Scientist: The target is transcription factor E from Archaea, possibly just one domain of it. The site spans helices, strands and nearby loops, mixing charged side chains with aromatic ones.

The target sequence is: MVDLNDPVIKGYFINLVGEEGFKVVEKMPEGEVTDEKIAEVTGVLLNIVRRTLFILYENRLAVYRRVRDTDSGWLTYLWRLDLGNL

The starting binder is this nanobody: QVQLVESGGGSVQAGGSLRLSCAASGSINDDYDLGWFRQAPGKEREGVAALVLWPGDTYYANSVKGRFTVSLDNAKNTVYLQMNSLKPEDTALYYCAAKVVVQDSSGRIISHDYWGQGTQVTVSA

A model of the two together, with the target as the first chain:
């Protein structure tokens, strides 16, 4: 279990995604969730959530899967943190 | 408000090609998912192709993979559907669509769907 209160780990994340991006890492719900839900729950603006998720993804700290909504025909992206190897 | 105007439909013989265009009234950005849908007579509307700007992805229905290509010209705010090796079963009314996510000043996130009026594609045997 990664300890986000550890100053070294907190410093790493703030350097990587910024202060607002770190709020995403701290407050992101358990399980798989959309970027829109993350913005709602964390209070972080959607564009900052998206930038944060993509930085985390590029650093193998987040993953997503694609789901097609059969009613609308649109794609949905479900995100989760992947901090196990930090 | 986003307006979508399709063009490029028409009649073509099987094996032929058509390129559909969809001009958007505003700047296309990461808040947009773009797609092409079609509806043949007596059938439900189906998604044909999608271009998802964030996180960056394309999708094609199995029936059109390898034959259709979706693309975006950002300078012209125009989405294209290149349709090659057309078959009679591709005959349908083709719609351009956009799903746009907007976050208002209170932080509320709202998703809007916009649809063009459609352009007819007819493929004769």
């Amino acid at each position: 279990m990664v300890d986000l209160n550890d100053p070294v780990i907190k410093g790493y994340f703030i350097n990587l995604v910024g202060e607002e991006g770190f709020k995403v890492v701290e407050k992101m719900p358990e399980g798989e969730v959309t970027d829109e839900k993350i913005a709602e729950v964390t209070g972080v603006l959607l564009n900052i959530v998206r930038r944060t998720l993509f930085i985390l993804y590029e650093n193998r700290l987040a993953v997503y899967r694609r789901v097609r909504d059969t009613d609308s025909g649109w794609l949905t992206y479900l995100w989760r943190l992947d901090l196990g190897n930090l | 408000q986003v307006q979508l105007v399709e063009s490029g439909g028409g009649s073509v013989q099987a094996g032929g090609s058509l390129r559909l265009s969809c001009a958007a009234s505003g700047s296309i950005n990461d808040d947009y998912d773009l797609g092409w849908f079609r509806q043949a007579p007596g059938k439900e509307r189906e998604g044909v192709a999608a271009l998802v700007l964030w996180p960056g992805d394309t999708y094609y229905a199995n029936s059109v993979k390898g034959r259709f290509t979706v693309s975006l010209d950002n300078a012209k705010n125009t989405v294209y559907l290149q349709m090659n090796s057309l078959k009679p079963e591709d005959t349908a009314l083709y719609y351009c669509a956009a799903k746009v996510v907007v976050q208002d000043s209170s932080g509320r996130i709202i998703s809007h769907d916009y649809w063009g009026q459609g352009t007819q594609v007819t493929v004769s045997a």

Colleague: The structures and outcomes here all come from computation, with nothing measured. Numbering runs sequentially along each chain, not by an antibody scheme. The target's helices present E36, L46 and R50, and its strands present Y64, R66, W74, L75, Y77 and W79. The nanobody meets the site mainly through its three binding loops, CDR1, CDR2 and CDR3.

Scientist: The first round swaps A to P at position 98, in the binder's CDR3. What happens?

Colleague: Predicted binding is greatly reduced. A98 only grazes the target's W74, and with proline the binder has no reliable placement. Proline restricts the backbone and lacks an amide hydrogen, so it may distort the base of the loop.

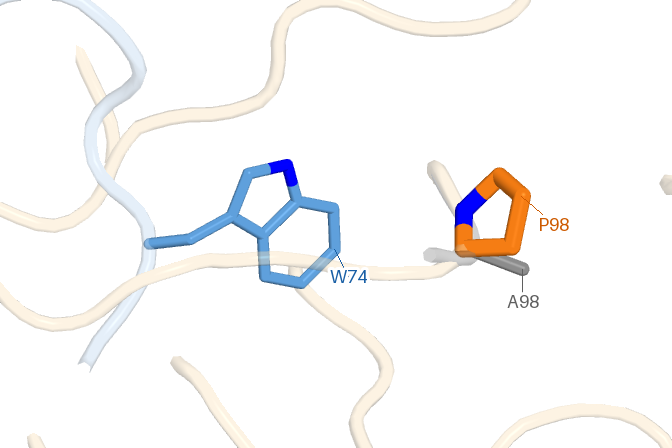
A to P at position 98 near target W74, with the variant laid onto the earlier design's pose, the old side chain gray, the new one orange and target residues blue. Here and below, any dashes link polar atoms that lie close in one sampled model; some don't hold up in repeat predictions, and the text doesn't count them.

Scientist: What about V to T at position 101, also in CDR3?

Colleague: Predicted binding is improved, and this becomes the best design so far. Valine rests against the target's E36 and L46, while threonine only brushes those two and R50. Elsewhere, binder W54 gains a hydrogen bond to the backbone of target R50, and binder I109 settles against L46. A hydroxyl in place of a methyl may suit these charged neighbours without adding bulk.

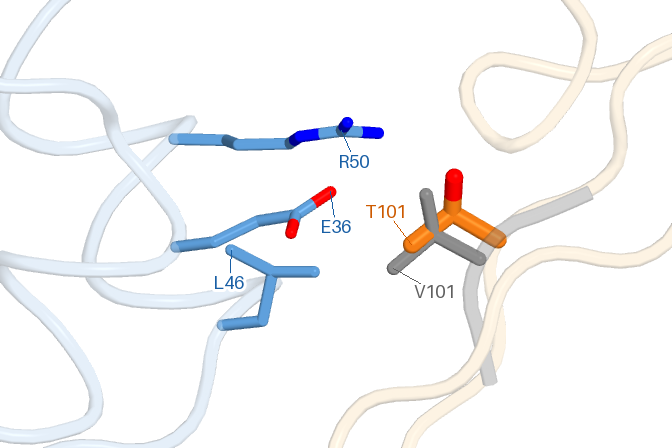
V to T at position 101, with target E36, L46 and R50.

Scientist: With T101 carried forward, how does A to V at position 97, at the base of CDR3, fare?

Colleague: It scores below the best design so far. Both side chains lie against the target's W74, so the contacts don't explain the drop. There may be little room for valine's branch.

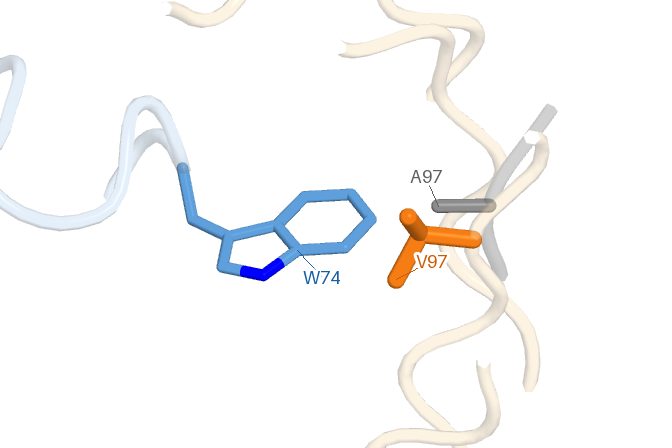
A to V at position 97, beside target W74.

Scientist: And D to L at position 57, in CDR2?

Colleague: That is expected to be a much weaker binder. D57 forms a salt bridge with the target's R66, and both touches and hydrogen-bonds to its Y77. Leucine contacts target Y64 and Y77 but can make neither polar bond, which probably accounts for much of the loss. Binder P55 also loses contact with those two tyrosines.

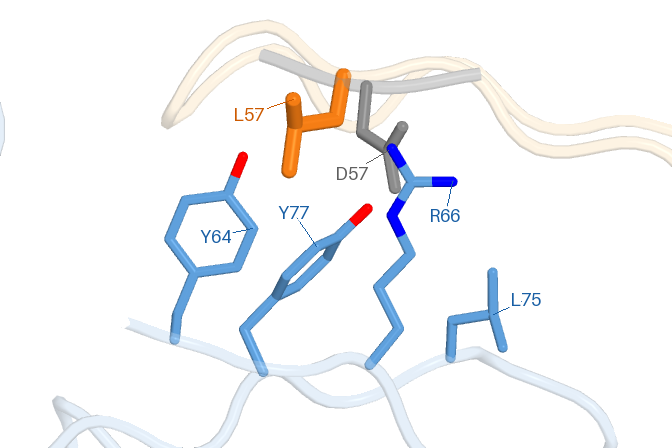
D to L at position 57, with target Y64, R66, L75 and Y77.

Scientist: What does D to F at position 57 do?

Colleague: It is predicted to diminish binding sharply. No dependable arrangement of the complex emerges, so the new contacts are unknown. Phenylalanine has no carboxylate to offer the target's R66 and Y77, a plausible cause.

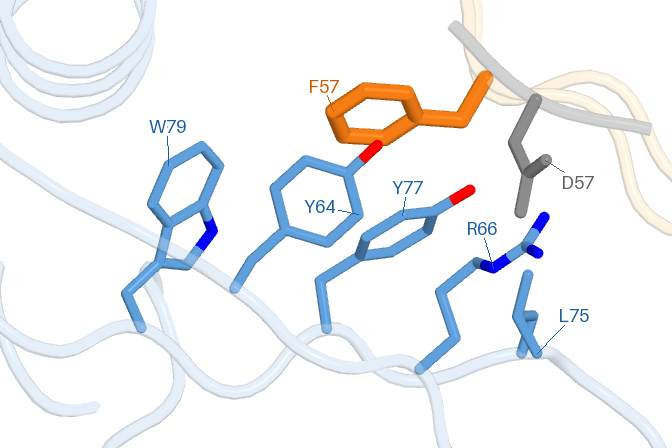
D to F at position 57, with target Y64, R66, L75, Y77 and W79.

Scientist: This round swaps T to K at position 101. How does it compare?

Colleague: Predicted binding is reduced. Where threonine makes only light contact, lysine lies against the target's E36 and forms a salt bridge with it. It also brings its positive charge close to target R50, and that repulsion may outweigh the new pairing.

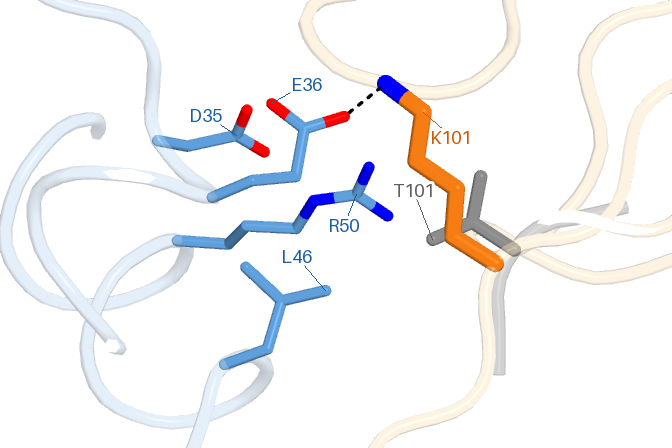
T to K at position 101, with target D35, E36, L46 and R50.

Scientist: How about A to D at position 98?

Colleague: It scores far below the best design so far. Alanine's faint touch on target W74 gives way to no consistent contact, and binder Y59 comes off target R66. Taken with proline, this suggests that position 98 supports the binder's own structure, where a charge may be hard to accommodate.

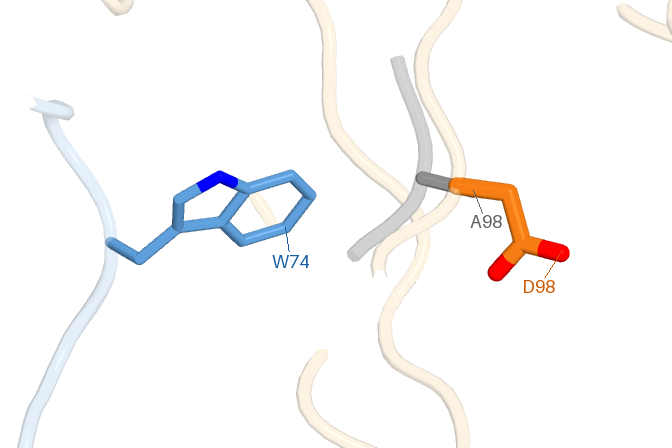
A to D at position 98, near target W74.

Scientist: Further along CDR3, what comes of S to V at position 111?

Colleague: The variant is expected to be a far weaker binder. Either residue just skims the target's E36, but binder D30 and W54 both lose hydrogen bonds with target R50, and binder Y59 loses contact with target R66. The branched, nonpolar side chain may shift the loop and disturb the fit indirectly.

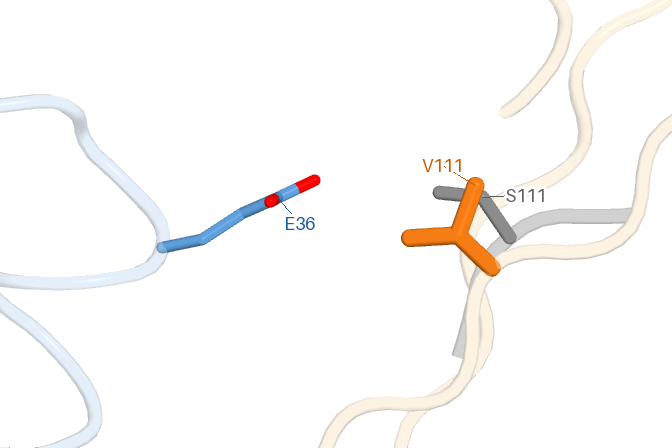
S to V at position 111, near target E36.

Scientist: In CDR1, what about D to T at position 33?

Colleague: Predicted binding is strongly reduced. Threonine sits against target W74 as aspartate does, and binder T101 gains a hydrogen bond to target E36. However, the backbone of binder D30 loses its bond to target R50, and binder I109 leaves target L46. These mixed changes don't clearly explain so large a drop.

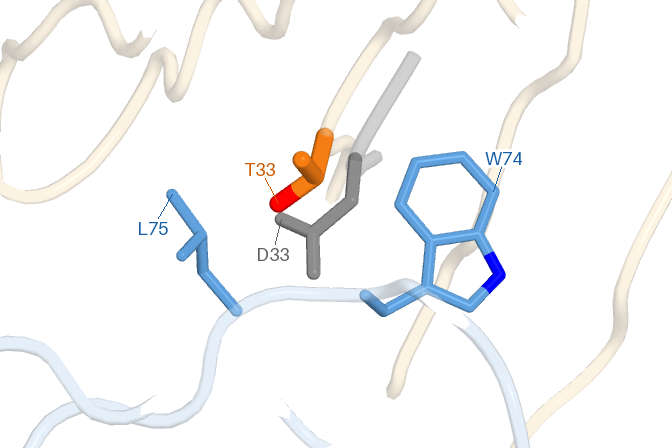
D to T at position 33, with target W74 and L75.

Scientist: What is the result of A to I at position 97?

Colleague: The swap is predicted to diminish binding greatly. Isoleucine keeps alanine's contact with target W74, but the binder's framework residue F37 loses its own, and binder W54 loses its hydrogen bond to the target backbone. Extra bulk may keep W74 from seating properly.

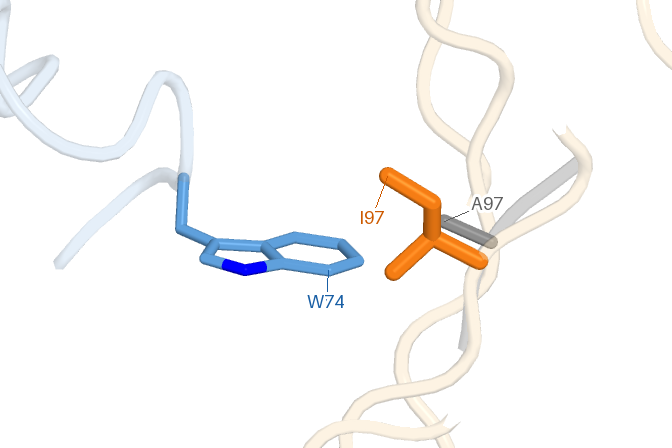
A to I at position 97, beside target W74.

Scientist: And L to Y at position 34, in CDR1?

Colleague: That scores below the best design so far. Both residues have only marginal contact with target W74, but nearby, binder D33 comes away from it. Target R50 also loses its hydrogen bond with binder D30 and its salt bridge with binder D31. The large ring may be reshaping CDR1.

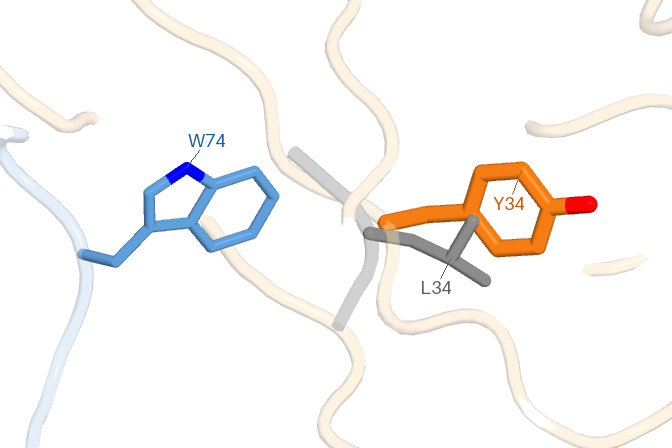
L to Y at position 34, near target W74.

Scientist: How does V to Y at position 52, in CDR2, turn out?

Colleague: It is predicted to boost binding, making a new best design so far. Valine contacts only the target's Y77, whereas tyrosine spans W74, L75 and Y77 and hydrogen-bonds to the L75 backbone. A ring with a polar tip seems to suit this aromatic strand, enough to offset binder D31 losing its salt bridge and binder Y59 no longer leaning on target R66 and R68.

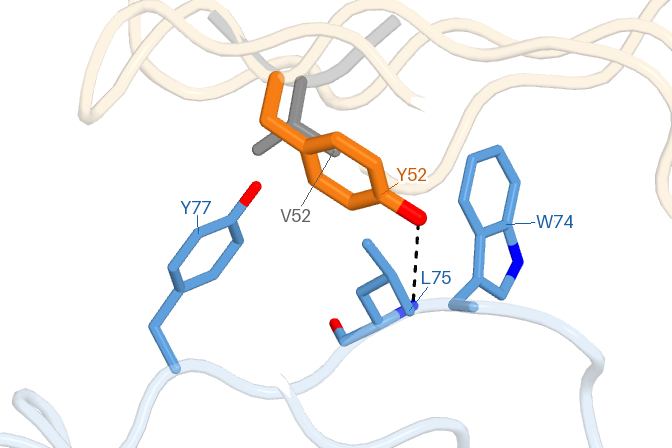
V to Y at position 52, with target W74, L75 and Y77.

Scientist: With Y52 and T101 in place, what does A to M at position 97 do?

Colleague: Predicted binding is much reduced. Methionine, like alanine, meets target W74. Binder A50 and Y59 gain contacts, while binder P55 loses target W79. All three larger residues fare worse than alanine, branched or flexible, which points to limited space.

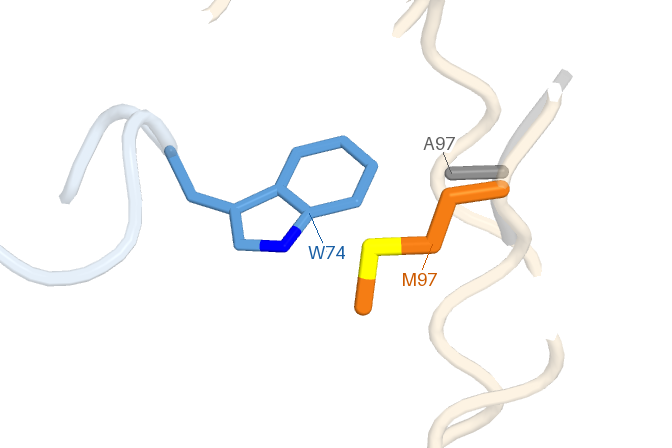
A to M at position 97, beside target W74.

Scientist: What about L to T at position 34?

Colleague: It is expected to be a much weaker binder. Contact with target W74 stays slight, and binder D30 loses its backbone hydrogen bond to target R50, as it does with tyrosine here. Leucine's size and nonpolar character may hold CDR1 in shape from within.

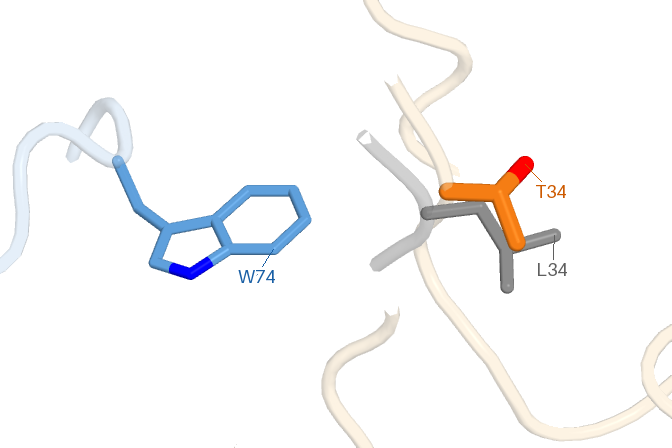
L to T at position 34, near target W74.

Scientist: This round swaps P to L at position 55, in CDR2. Where does it land?

Colleague: It scores above the best design so far and takes its place. Both residues nestle against the target's Y64, Y77 and W79. Binder D30 and W54 lose their hydrogen bonds with target R50, and W54 leaves target D35, so the contacts alone don't explain the gain. Leucine may fill the aromatic patch better, or let the loop relax.

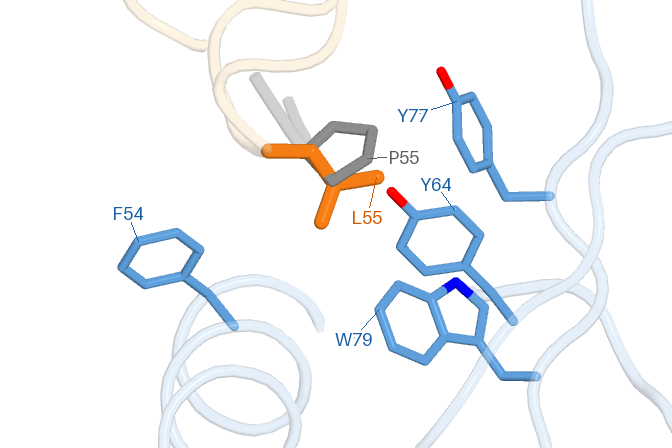
P to L at position 55, with target F54, Y64, Y77 and W79.

Scientist: Keeping L55, how does D to W at position 33 fare?

Colleague: Predicted binding is sharply reduced. Tryptophan keeps the contact with target W74 and adds Y77. Binder D31 and T101 also gain bonds to target R50, though binder I109 leaves target L46. Threonine at position 33 costs that same contact, so aspartate may help preserve the overall fit, but the cause is uncertain.

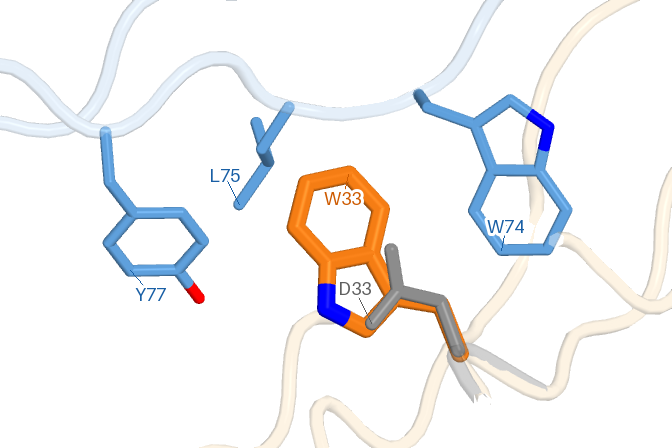
D to W at position 33, with target W74, L75 and Y77.

Scientist: And D to N at position 31, in CDR1?

Colleague: Predicted binding is essentially unchanged, and the swap isn't kept. In this design D31 merely brushes target R50. Asparagine brushes both R50 and N47, while binder W54 regains target D35. With the salt bridge already gone, removing the charge probably costs little.

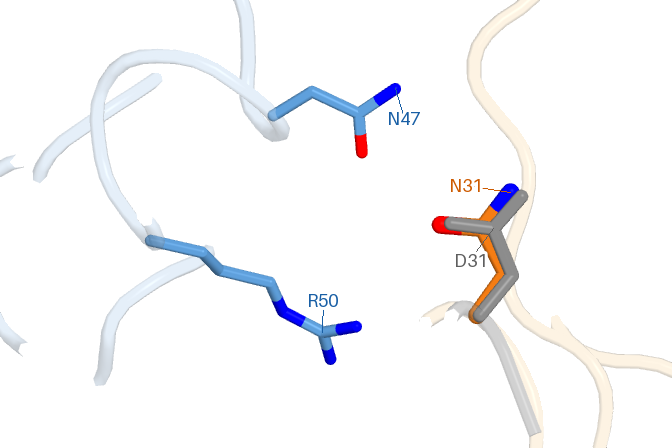
D to N at position 31, with target N47 and R50.

Scientist: What happens with D to P at position 57?

Colleague: It scores far below the best design so far. Proline hardly reaches the target's Y64 and Y77, and aspartate's bonds to R66 and Y77 disappear. Neighbouring binder T58 also loses its backbone hydrogen bond to R66. As with leucine and phenylalanine, the missing carboxylate is the likely problem.

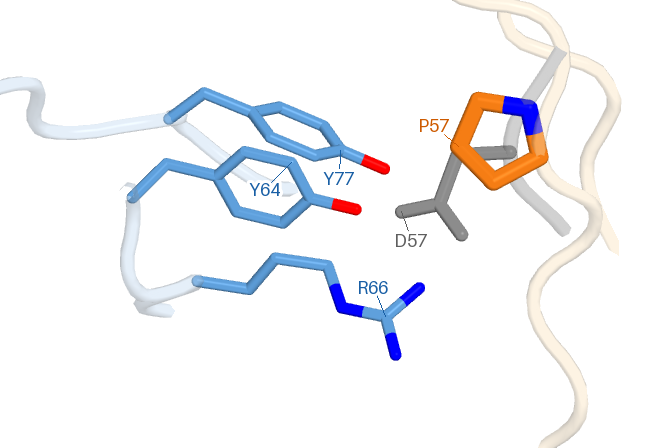
D to P at position 57, with target Y64, R66 and Y77.

Scientist: How about L to M at position 55?

Colleague: That is expected to be a weaker binder. Methionine meets the same target residues, Y64, Y77 and W79, and binder W54 regains target D35, so the contacts offer no clear reason. A more flexible side chain may cost more to hold in place.

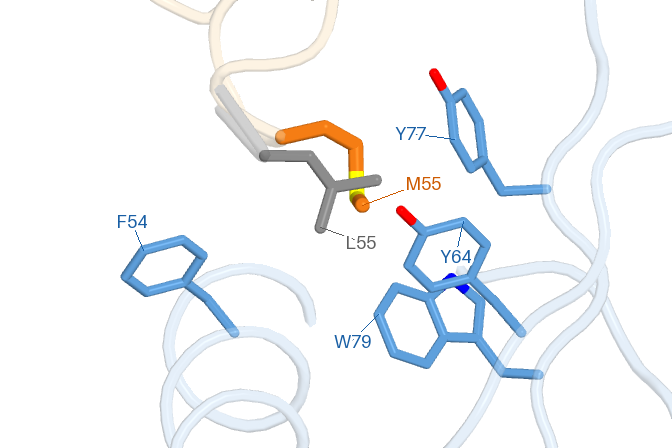
L to M at position 55, with target F54, Y64, Y77 and W79.

Scientist: Which design is best overall?

Colleague: The one combining V to T at position 101, V to Y at position 52 and P to L at position 55. It scores far above the start, and its interface is predicted with confidence.

Its sequence is: QVQLVESGGGSVQAGGSLRLSCAASGSINDDYDLGWFRQAPGKEREGVAALYLWLGDTYYANSVKGRFTVSLDNAKNTVYLQMNSLKPEDTALYYCAAKVTVQDSSGRIISHDYWGQGTQVTVSA

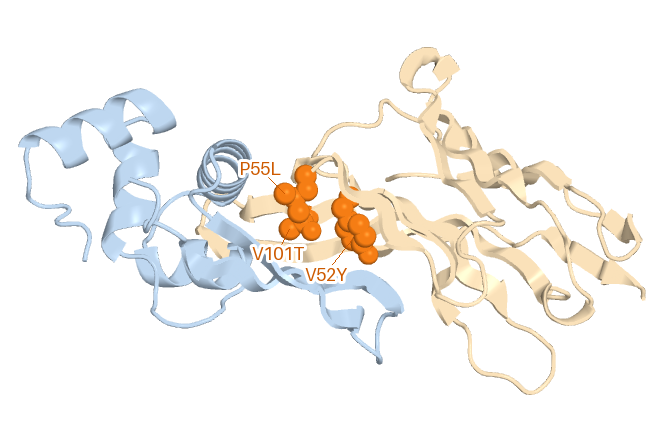
The whole final complex, with the target pale blue, the binder pale orange and the side chains that differ from the start as orange spheres.

Scientist: So what does this target want from a binder?

Colleague: The predictions favor a CDR2 that covers the target's aromatic strands. That means tyrosine at 52 to span W74, L75 and Y77, leucine at 55 against Y64, Y77 and W79, and aspartate at 57 to bond with R66 and Y77. Binder W54, T58 and Y59 add to this surface, F37 and K99 flank target W74, and Q103 and I109 reach target L46, though no swap tests those positions.

Around target W74, the predictions favor keeping the binder's small A97 and A98, along with D33 and L34. Near target E36, they favor small, neutral, polar residues, threonine at 101 and serine at 111. They disfavor bulk at 97, proline or aspartate at 98, a positive charge at 101 and loss of the carboxylate at 57. Extra contacts alone don't ensure better predicted binding, and residues that scarcely meet the target can still be costly to change.